Substitutions in a minibinder against a DUF192 domain-containing protein

The target was a DUF192 domain-containing protein from Limimaricola sp., modelled with the sequence: MGSRVARKPQGGRKRVTRHLAAALAAVLFFCGGAVRADTCSPDRATVQGAFGRAAFHVSVADTPALRRQGLMNVSQMPTMSGMIFLFDPPTHAVFWMHDTLIPLDMLFIDSTGRILRIAANARPMDDTPIDGGEGVRAVVEINGGMSARLGIAPGDLVQHPAFGADAALPCDG

The starting minibinder had the sequence: MKKTKQEKAEEVVKILNKERKKRGKLPVVFVGGESKDKDTENKDISDEEFLEQLLKILLENDDE

A model of the two together, with the target as the first chain:
Amino acid sequence: MGSRVARKPQGGRKRVTRHLAAALAAVLFFCGGAVRADTCSPDRATVQGAFGRAAFHVSVADTPALRRQGLMNVSQMPTMSGMIFLFDPPTHAVFWMHDTLIPLDMLFIDSTGRILRIAANARPMDDTPIDGGEGVRAVVEINGGMSARLGIAPGDLVQHPAFGADAALPCDG
Amino acid sequence: MKKTKQEKAEEVVKILNKERKKRGKLPVVFVGGESKDKDTENKDISDEEFLEQLLKILLENDDE
Repeated sequence: MGSRVARKPQGGRKRVTRHLAAALAAVLFFCGGAVRADTCSPDRATVQGAFGRAAFHVSVADTPALRRQGLMNVSQMPTMSGMIFLFDPPTHAVFWMHDTLIPLDMLFIDSTGRILRIAANARPMDDTPIDGGEGVRAVVEINGGMSARLGIAPGDLVQHPAFGADAALPCDG
Repeated sequence: MKKTKQEKAEEVVKILNKERKKRGKLPVVFVGGESKDKDTENKDISDEEFLEQLLKILLENDDE
């Protein structure tokens, strides 16, 4: 019953598919072999250290106005969420907890993504200046107590696109 | 009620950053929020104590 006309044995299609698909499949198969879904994005900060790895979903504060707003008036934040503050060029960063309603851990990070120091459990509504020190390229703020709970420590590495070519933990790499 | 802690900090940082630039040092950034009237006054520290601690941080880099 004339099914030969509408059947899948379209030689031309197989032919084009074979040489293009083979090259494409080889590339995709090569690139997609057990795809490491761990691609960098601006809204993710991944911390790696002796404890292992932890990925935080972060909002980005990369302008003076965004950095001043920070997490002010935020009444709660998901356990694995935070904010990354970016400074270009690196700076001597000084923070406070003005109008900040939840306790925070502040991770002060150099231009390679290495944590220089941690201000743990910064107290809500506390205007006392918090010294981040020199050479701060980024600050990650997370819920207070999370760094201790996970075992995040100074010297641990943060993966984020902002560290660019200087990253100790490269995005593509 | 003219100058908040944040406004005072920004003035200090501006002056300090002029001098730091002359010495080739990276800027200080005070990451502070927008001030409010009444609630700004109910902190653990006074304006004077705030400035004293801020200046200690920023000026003691030489000796710390």

All structures and effects described here were predicted by computation, and none was measured in a laboratory.

The first trial made I57->H/L58->V in the second helix of the starting design, the initial baseline. I57 had rested against target P129 and D131, while L58 only grazed target H92 and V94. The pair was predicted to impair binding severely and was discarded. No reliable complex emerged, so the contacts offered no explanation.

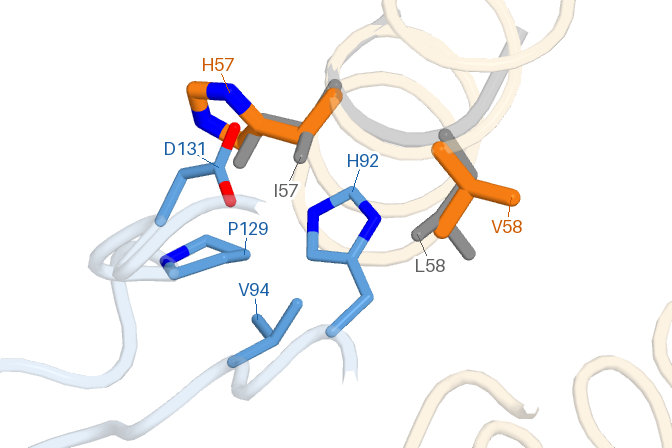
I57->H/L58->V near target H92, V94, P129 and D131, with old side chains in gray, new ones in orange and target residues in blue. Here and below, any dashes link polar atoms that lie close in one sampled model; the text follows the consensus of the predictions, so the two can differ.

The second trial introduced F30->W/G32->S. F30, on the binder's strand, had lain against target V94 and W96, and G32 had brushed target R68 and W96. The predicted effect was strongly negative, and the binder could not be placed with confidence. Both substitutions added bulk, perhaps more than the space around target W96 allowed.

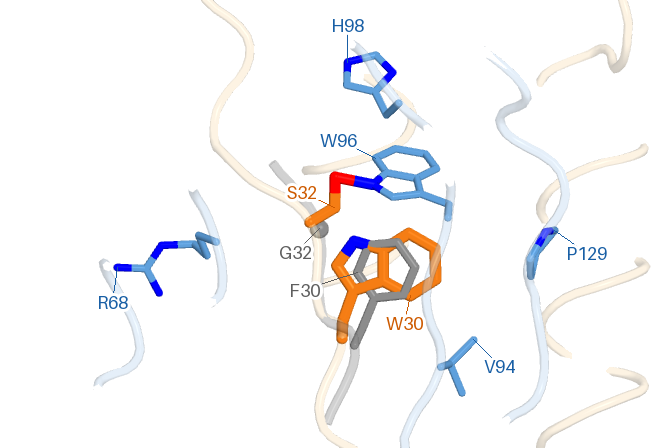
F30->W/G32->S with target R68, V94, W96, H98 and P129.

In the third trial, D44->N/E60->K altered a loop aspartate that formed a salt bridge with target R123 but also lay near the like charge of target D126. E60 had no stable contact. This variant was a better predicted binder and became the baseline. N44 gave up the salt bridge but hydrogen bonded to target D126, T128 and the backbone of D127, while binder N42 gained a hydrogen bond to target H98. K60 found no steady partner at this stage. A neutral amide plausibly relieved repulsion from the acidic target loop, although the two substitutions were not tested separately.

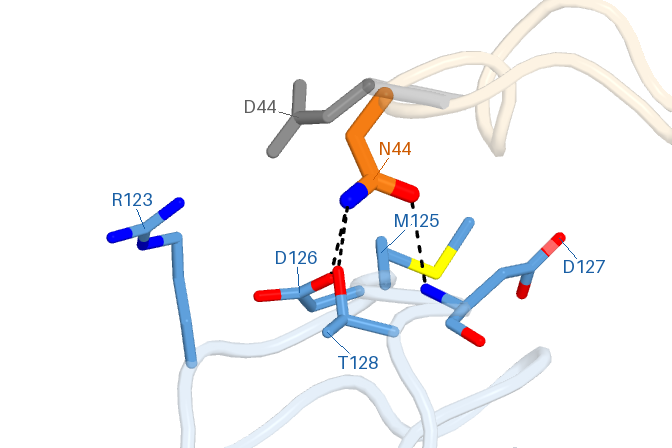
D44->N beside target R123, M125, D126, D127 and T128.

K5->P/I57->L followed in the fourth trial. K5, in the first helix, had contacted target W96 and formed a salt bridge with target D127, and I57 had met target P129 and D131. The combination was computed to be highly unfavorable and gave no dependable binding geometry. Proline removed a charge and may have disturbed the helix, but the altered branching of leucine could also have mattered.

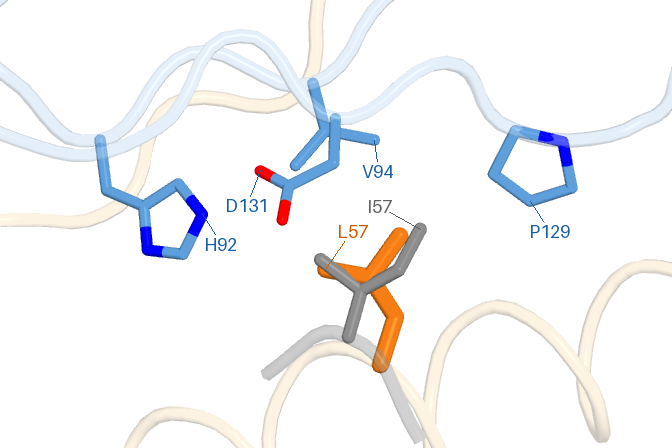
I57->L with target H92, V94, P129 and D131.

The fifth trial placed Q6->F/L16->V in the first helix, where Q6 had touched target W96 and L16 had no lasting target contact. The predicted effect was positive, and both substitutions were carried forward. F6 packed against target R68 as well as W96, and binder I57 reached target V94, while V16 stayed out of contact. Hydrogen bonds from binder N42 to target H98 and from binder N44 to target T128 were lost. An aromatic ring can associate with both arginine and tryptophan, which may have outweighed those losses.

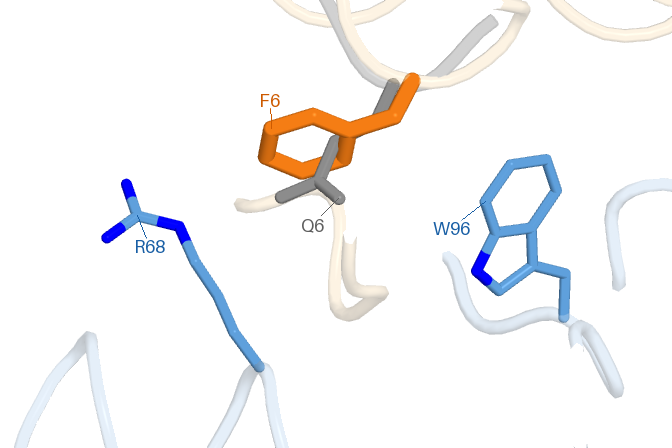
Q6->F beside target R68 and W96.

The sixth trial tested E10->D/N61->R. E10 had no regular partner, and N61 by then only skimmed target H92 and E134. Predicted binding was essentially unchanged, so the baseline was kept. Neither new residue engaged the target steadily, consistent with both positions being peripheral.

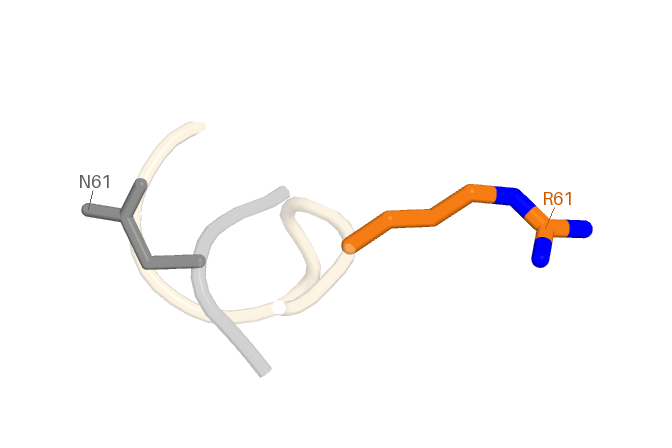
N61->R, with the old binder superimposed on the new pose and no target residue near enough to draw.

The seventh trial combined F6->E/N44->D/F50->I. F6 had contacted target R68 and W96, N44 had bonded to target D126 and D127, and F50 had lain on target W96 and P129. The result was a far poorer predicted binder, with no credible docked arrangement. Two aromatic rings were removed from around target W96 and a negative charge returned beside target D126, either of which could have been costly.

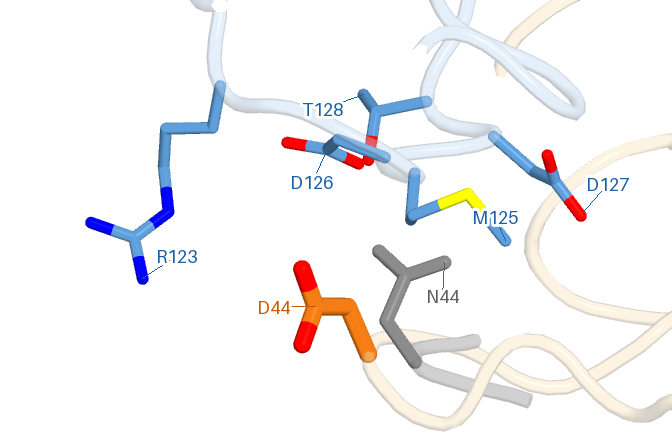
N44->D with target R123, M125, D126, D127 and T128.

In the eighth trial the substitutions were K5->L/E34->R/E64->F. K5 had engaged target W96 and D127, whereas E34 and E64 made only glancing contact with target H98 and E134, respectively. Together they were predicted to impair binding greatly. The modelled complex was too uncertain to interpret, although leucine could not have kept the salt bridge to target D127.

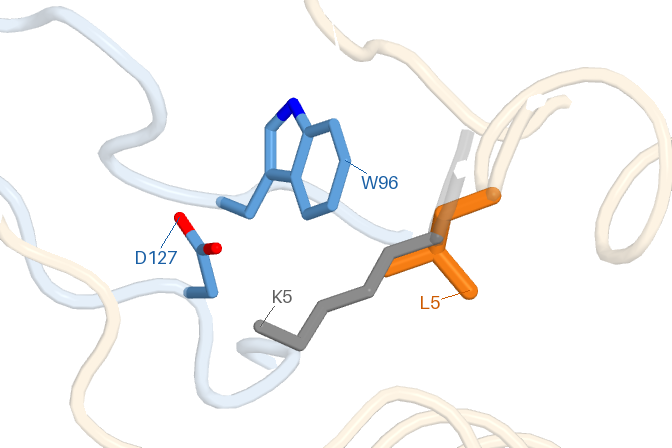
K5->L next to target W96 and D127.

The ninth trial, E10->S/F30->M, changed a glutamate without stable target contacts and the phenylalanine lying on target V94 and W96. It had a large negative predicted effect. M30 still touched the same two residues, S10 remained unengaged, and binder N42 lost a hydrogen bond to the backbone of target M125. These contacts hardly explained the size of the effect. A flexible methionine may have fitted less well than a flat ring, or serine may have weakened the first helix.

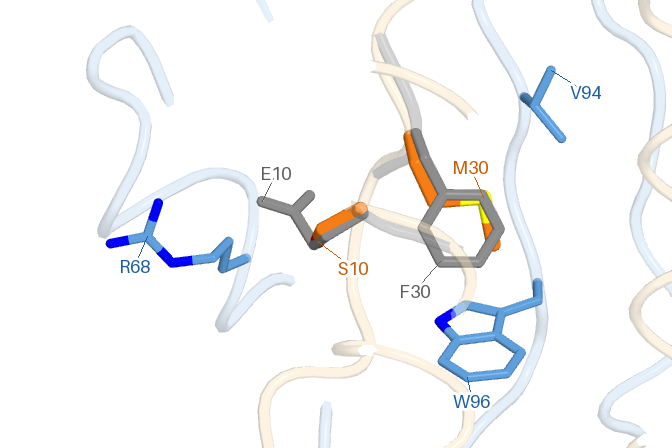
E10->S/F30->M, shown with target R68, V94 and W96.

The tenth trial made V29->T/F30->M/I57->Y. V29 had packed against target F87 and T91 while pairing its backbone with target H92 and V94. F30 had covered target V94 and W96, and I57 had met target V94, P129 and D131. This set was computed to be very unfavorable and yielded no trustworthy complex. The recurrence of M30 added to the suspicion that phenylalanine mattered there, without isolating it.

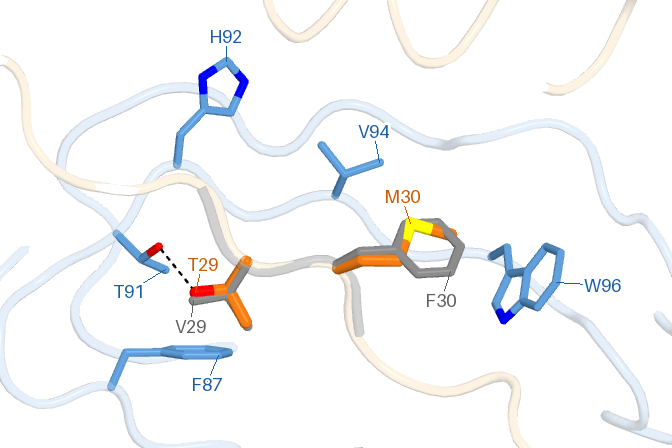
V29->T/F30->M along target F87, T91, H92, V94 and W96.

The eleventh trial introduced L26->N/K43->S/Q53->I. L26 had leaned on target P89 and P90, K43 had no persistent contact, and Q53 had touched target P129. These substitutions were predicted to improve binding, and all three entered the baseline. N26 kept both proline contacts and added a hydrogen bond to the backbone of target P90, S43 hydrogen bonded to target D127, and I53 covered target T128 and P129. In exchange, binder K5 lost its salt bridge, binder N42 its bond to target M125, and binder I45 a contact with target T128. Short polar groups seemed to suit the target's loop oxygens, and isoleucine the nonpolar proline ring, but their shares could not be separated.

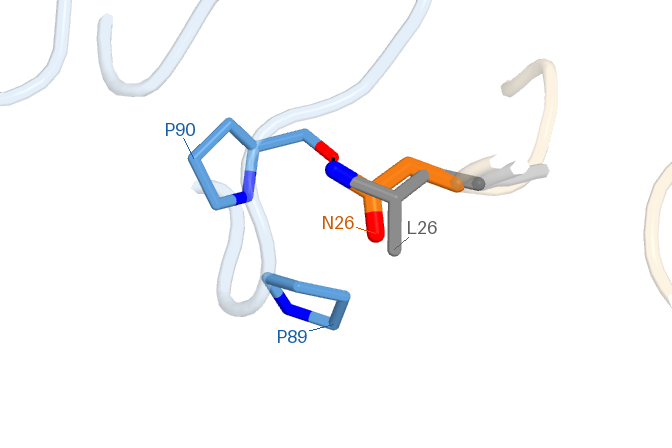
L26->N against target P89 and P90.

In the twelfth trial, G33->M/N61->L replaced a glycine that shared a backbone hydrogen bond with target R68 and an asparagine that now lacked any steady contact. The variant was a poorer predicted binder. M33 packed against target R68 and M72 but lacked the backbone bond, L61 remained free, and a salt bridge that binder K60 had come to form with target D131 disappeared. Glycine may have permitted a loop conformation worth more than the added packing.

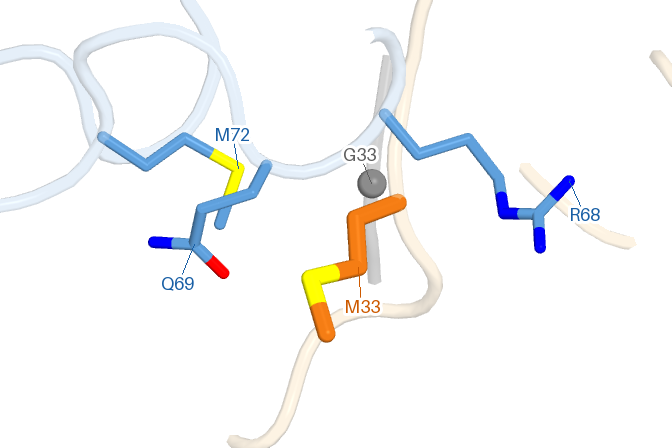
G33->M near target R68, Q69 and M72.

The thirteenth trial examined V29->Q/T40->P. The V29 side chain had sat on target F87 and T91, and T40 lay in a loop without a stable partner. The predicted effect was neutral, and the baseline stood. Q29 preserved both the packing and the backbone hydrogen bonds, suggesting some tolerance in the side chain there, while P40 stayed unengaged. The salt bridge from binder K60 to target D131 was lost without evident cost.

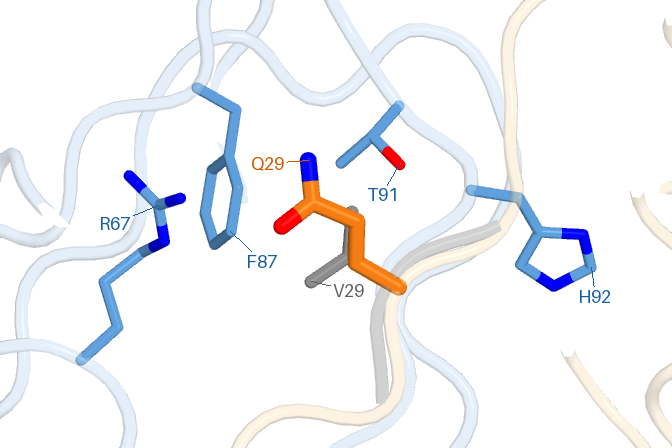
V29->Q with target R67, F87, T91 and H92.

The fourteenth trial applied K5->R/G32->T/I45->H. K5 had rested on target W96 and D127, G32 had lightly touched target R68 and W96, and I45 had contacted target D127. Binding was predicted to be greatly impaired. R5 nevertheless formed a salt bridge with target D127, T32 packed against target W96, and H45 hydrogen bonded to target T128. Meanwhile binder S43 lost its bond to target D127 and binder N44 its packing on target D126. The new contacts may have come at the price of distorted loops, and as in the second trial, a side chain at position 32 may have been hard to accommodate.

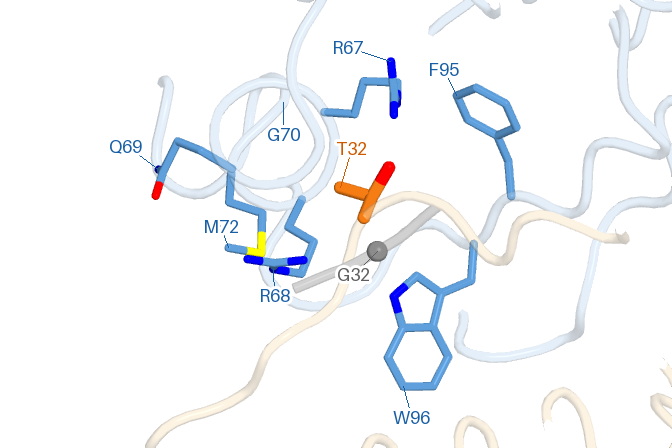
G32->T among target R67, R68, M72, F95 and W96.

The fifteenth trial used V29->Q/L58->V, changing the valine on target F87 and T91 and a leucine at the fringe of target H92 and V94. Computed binding stayed about the same, and neither substitution was kept. Q29 again held its contacts and V58 grazed target V94, while binder I57 gained packing on target V94 and binder N26 lost it on target P89. The tolerance of V58 pointed to H57 as the likelier problem in the first trial, albeit on a different baseline.

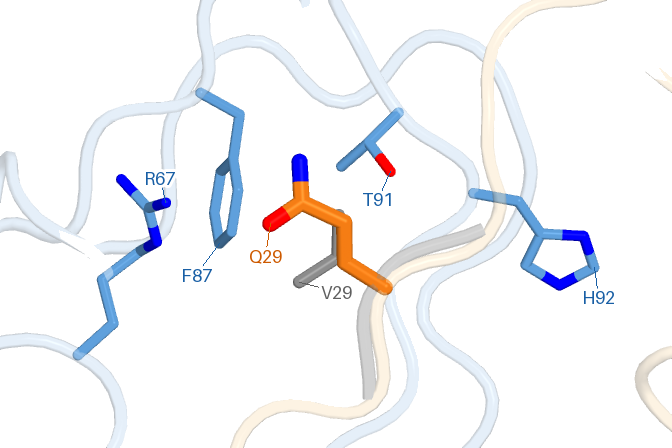
V29->Q beside target R67, F87, T91 and H92.

The sixteenth trial comprised V31->F/F50->Y/K60->A. V31 had nestled among target R67, F85, F87 and F95, F50 had covered target W96 and P129, and K60 had paired with target D131. The predicted effect was sharply negative. F31 kept its backbone bond to target V94 but exchanged contact with target F85 for A93, and binder V29 lost target F87. Y50 retained its partners, and A60 had none. Since the K60 salt bridge had seemed dispensable earlier, an oversized residue at position 31 was a plausible cause, though the Y50 hydroxyl could not be excluded.

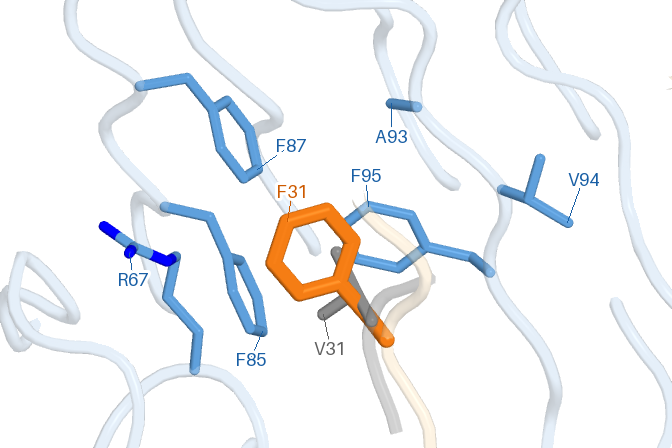
V31->F among target R67, F85, F87, A93, V94 and F95.

The eighteenth residue-numbered position was not involved in the next trial, K38->P/N61->G, which changed two residues lacking stable target contacts. It made no appreciable difference to predicted binding and was not adopted. P38 remained unengaged, G61 brushed target H92 and E134, and binder I57 picked up target V94. Position 61 again appeared to contribute little.

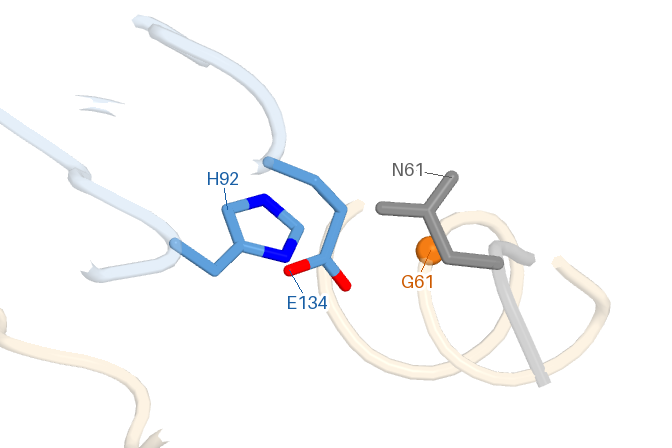
N61->G near target H92 and E134.

The eighteenth trial made V31->H/S35->Y/I45->Y. V31 had occupied the site lined by target R67, F85, F87 and F95, S35 had skimmed target H98 and D99, and I45 had touched target D127. The variant was computed to be strongly unfavorable, and its position on the target was left uncertain. A larger, polar histidine probably suited the phenylalanine cluster poorly, though either tyrosine might have contributed.

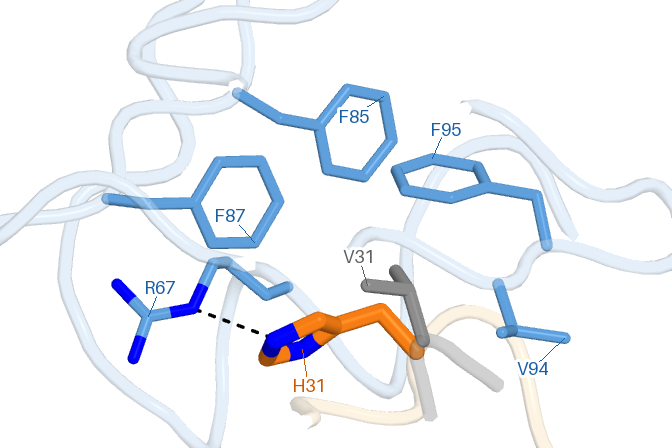
V31->H with target R67, F85, F87, V94 and F95.

The best design was that of the eleventh trial, a far better predicted binder than the start. It carried Q6->F/L16->V/L26->N/K43->S/D44->N/Q53->I/E60->K and had the sequence: MKKTKFEKAEEVVKIVNKERKKRGKNPVVFVGGESKDKDTENSNISDEEFLEILLKILLKNDDE

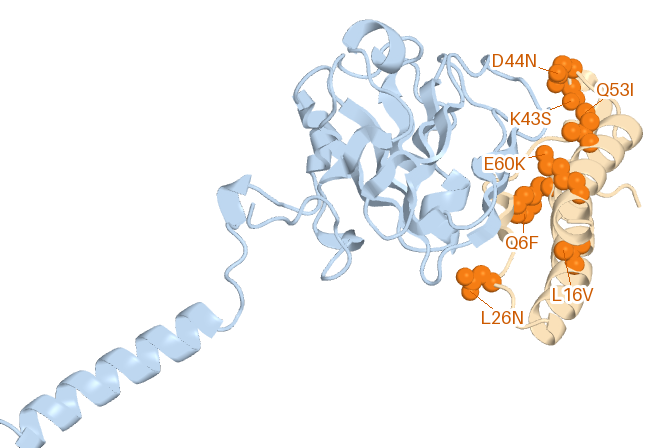
The final complex, with the target in pale blue, the binder in pale orange and side chains that differ from the start as orange spheres.

Overall, the predictions favored a binder whose residues 27 to 31 paired their backbone with the target strand from T91 to V94, with a compact valine at 31 among the target's phenylalanines. They favored surrounding target W96 with binder F6, F30, F50 and K5, and covering target P129 with isoleucines at 53 and 57. Neutral hydrogen-bonding side chains suited the target's loops, namely binder N26 at target P90 and binder S43 and N44 at target D126 and D127. Binder position 61 was permissive, and position 29 accepted glutamine. The predictions argued against an acid at binder position 44, larger residues at 31, side chains in place of G32 or G33, and replacement of K5, F30, I45, F50 or I57. Because the substitutions always came in groups, each of these preferences remained an inference.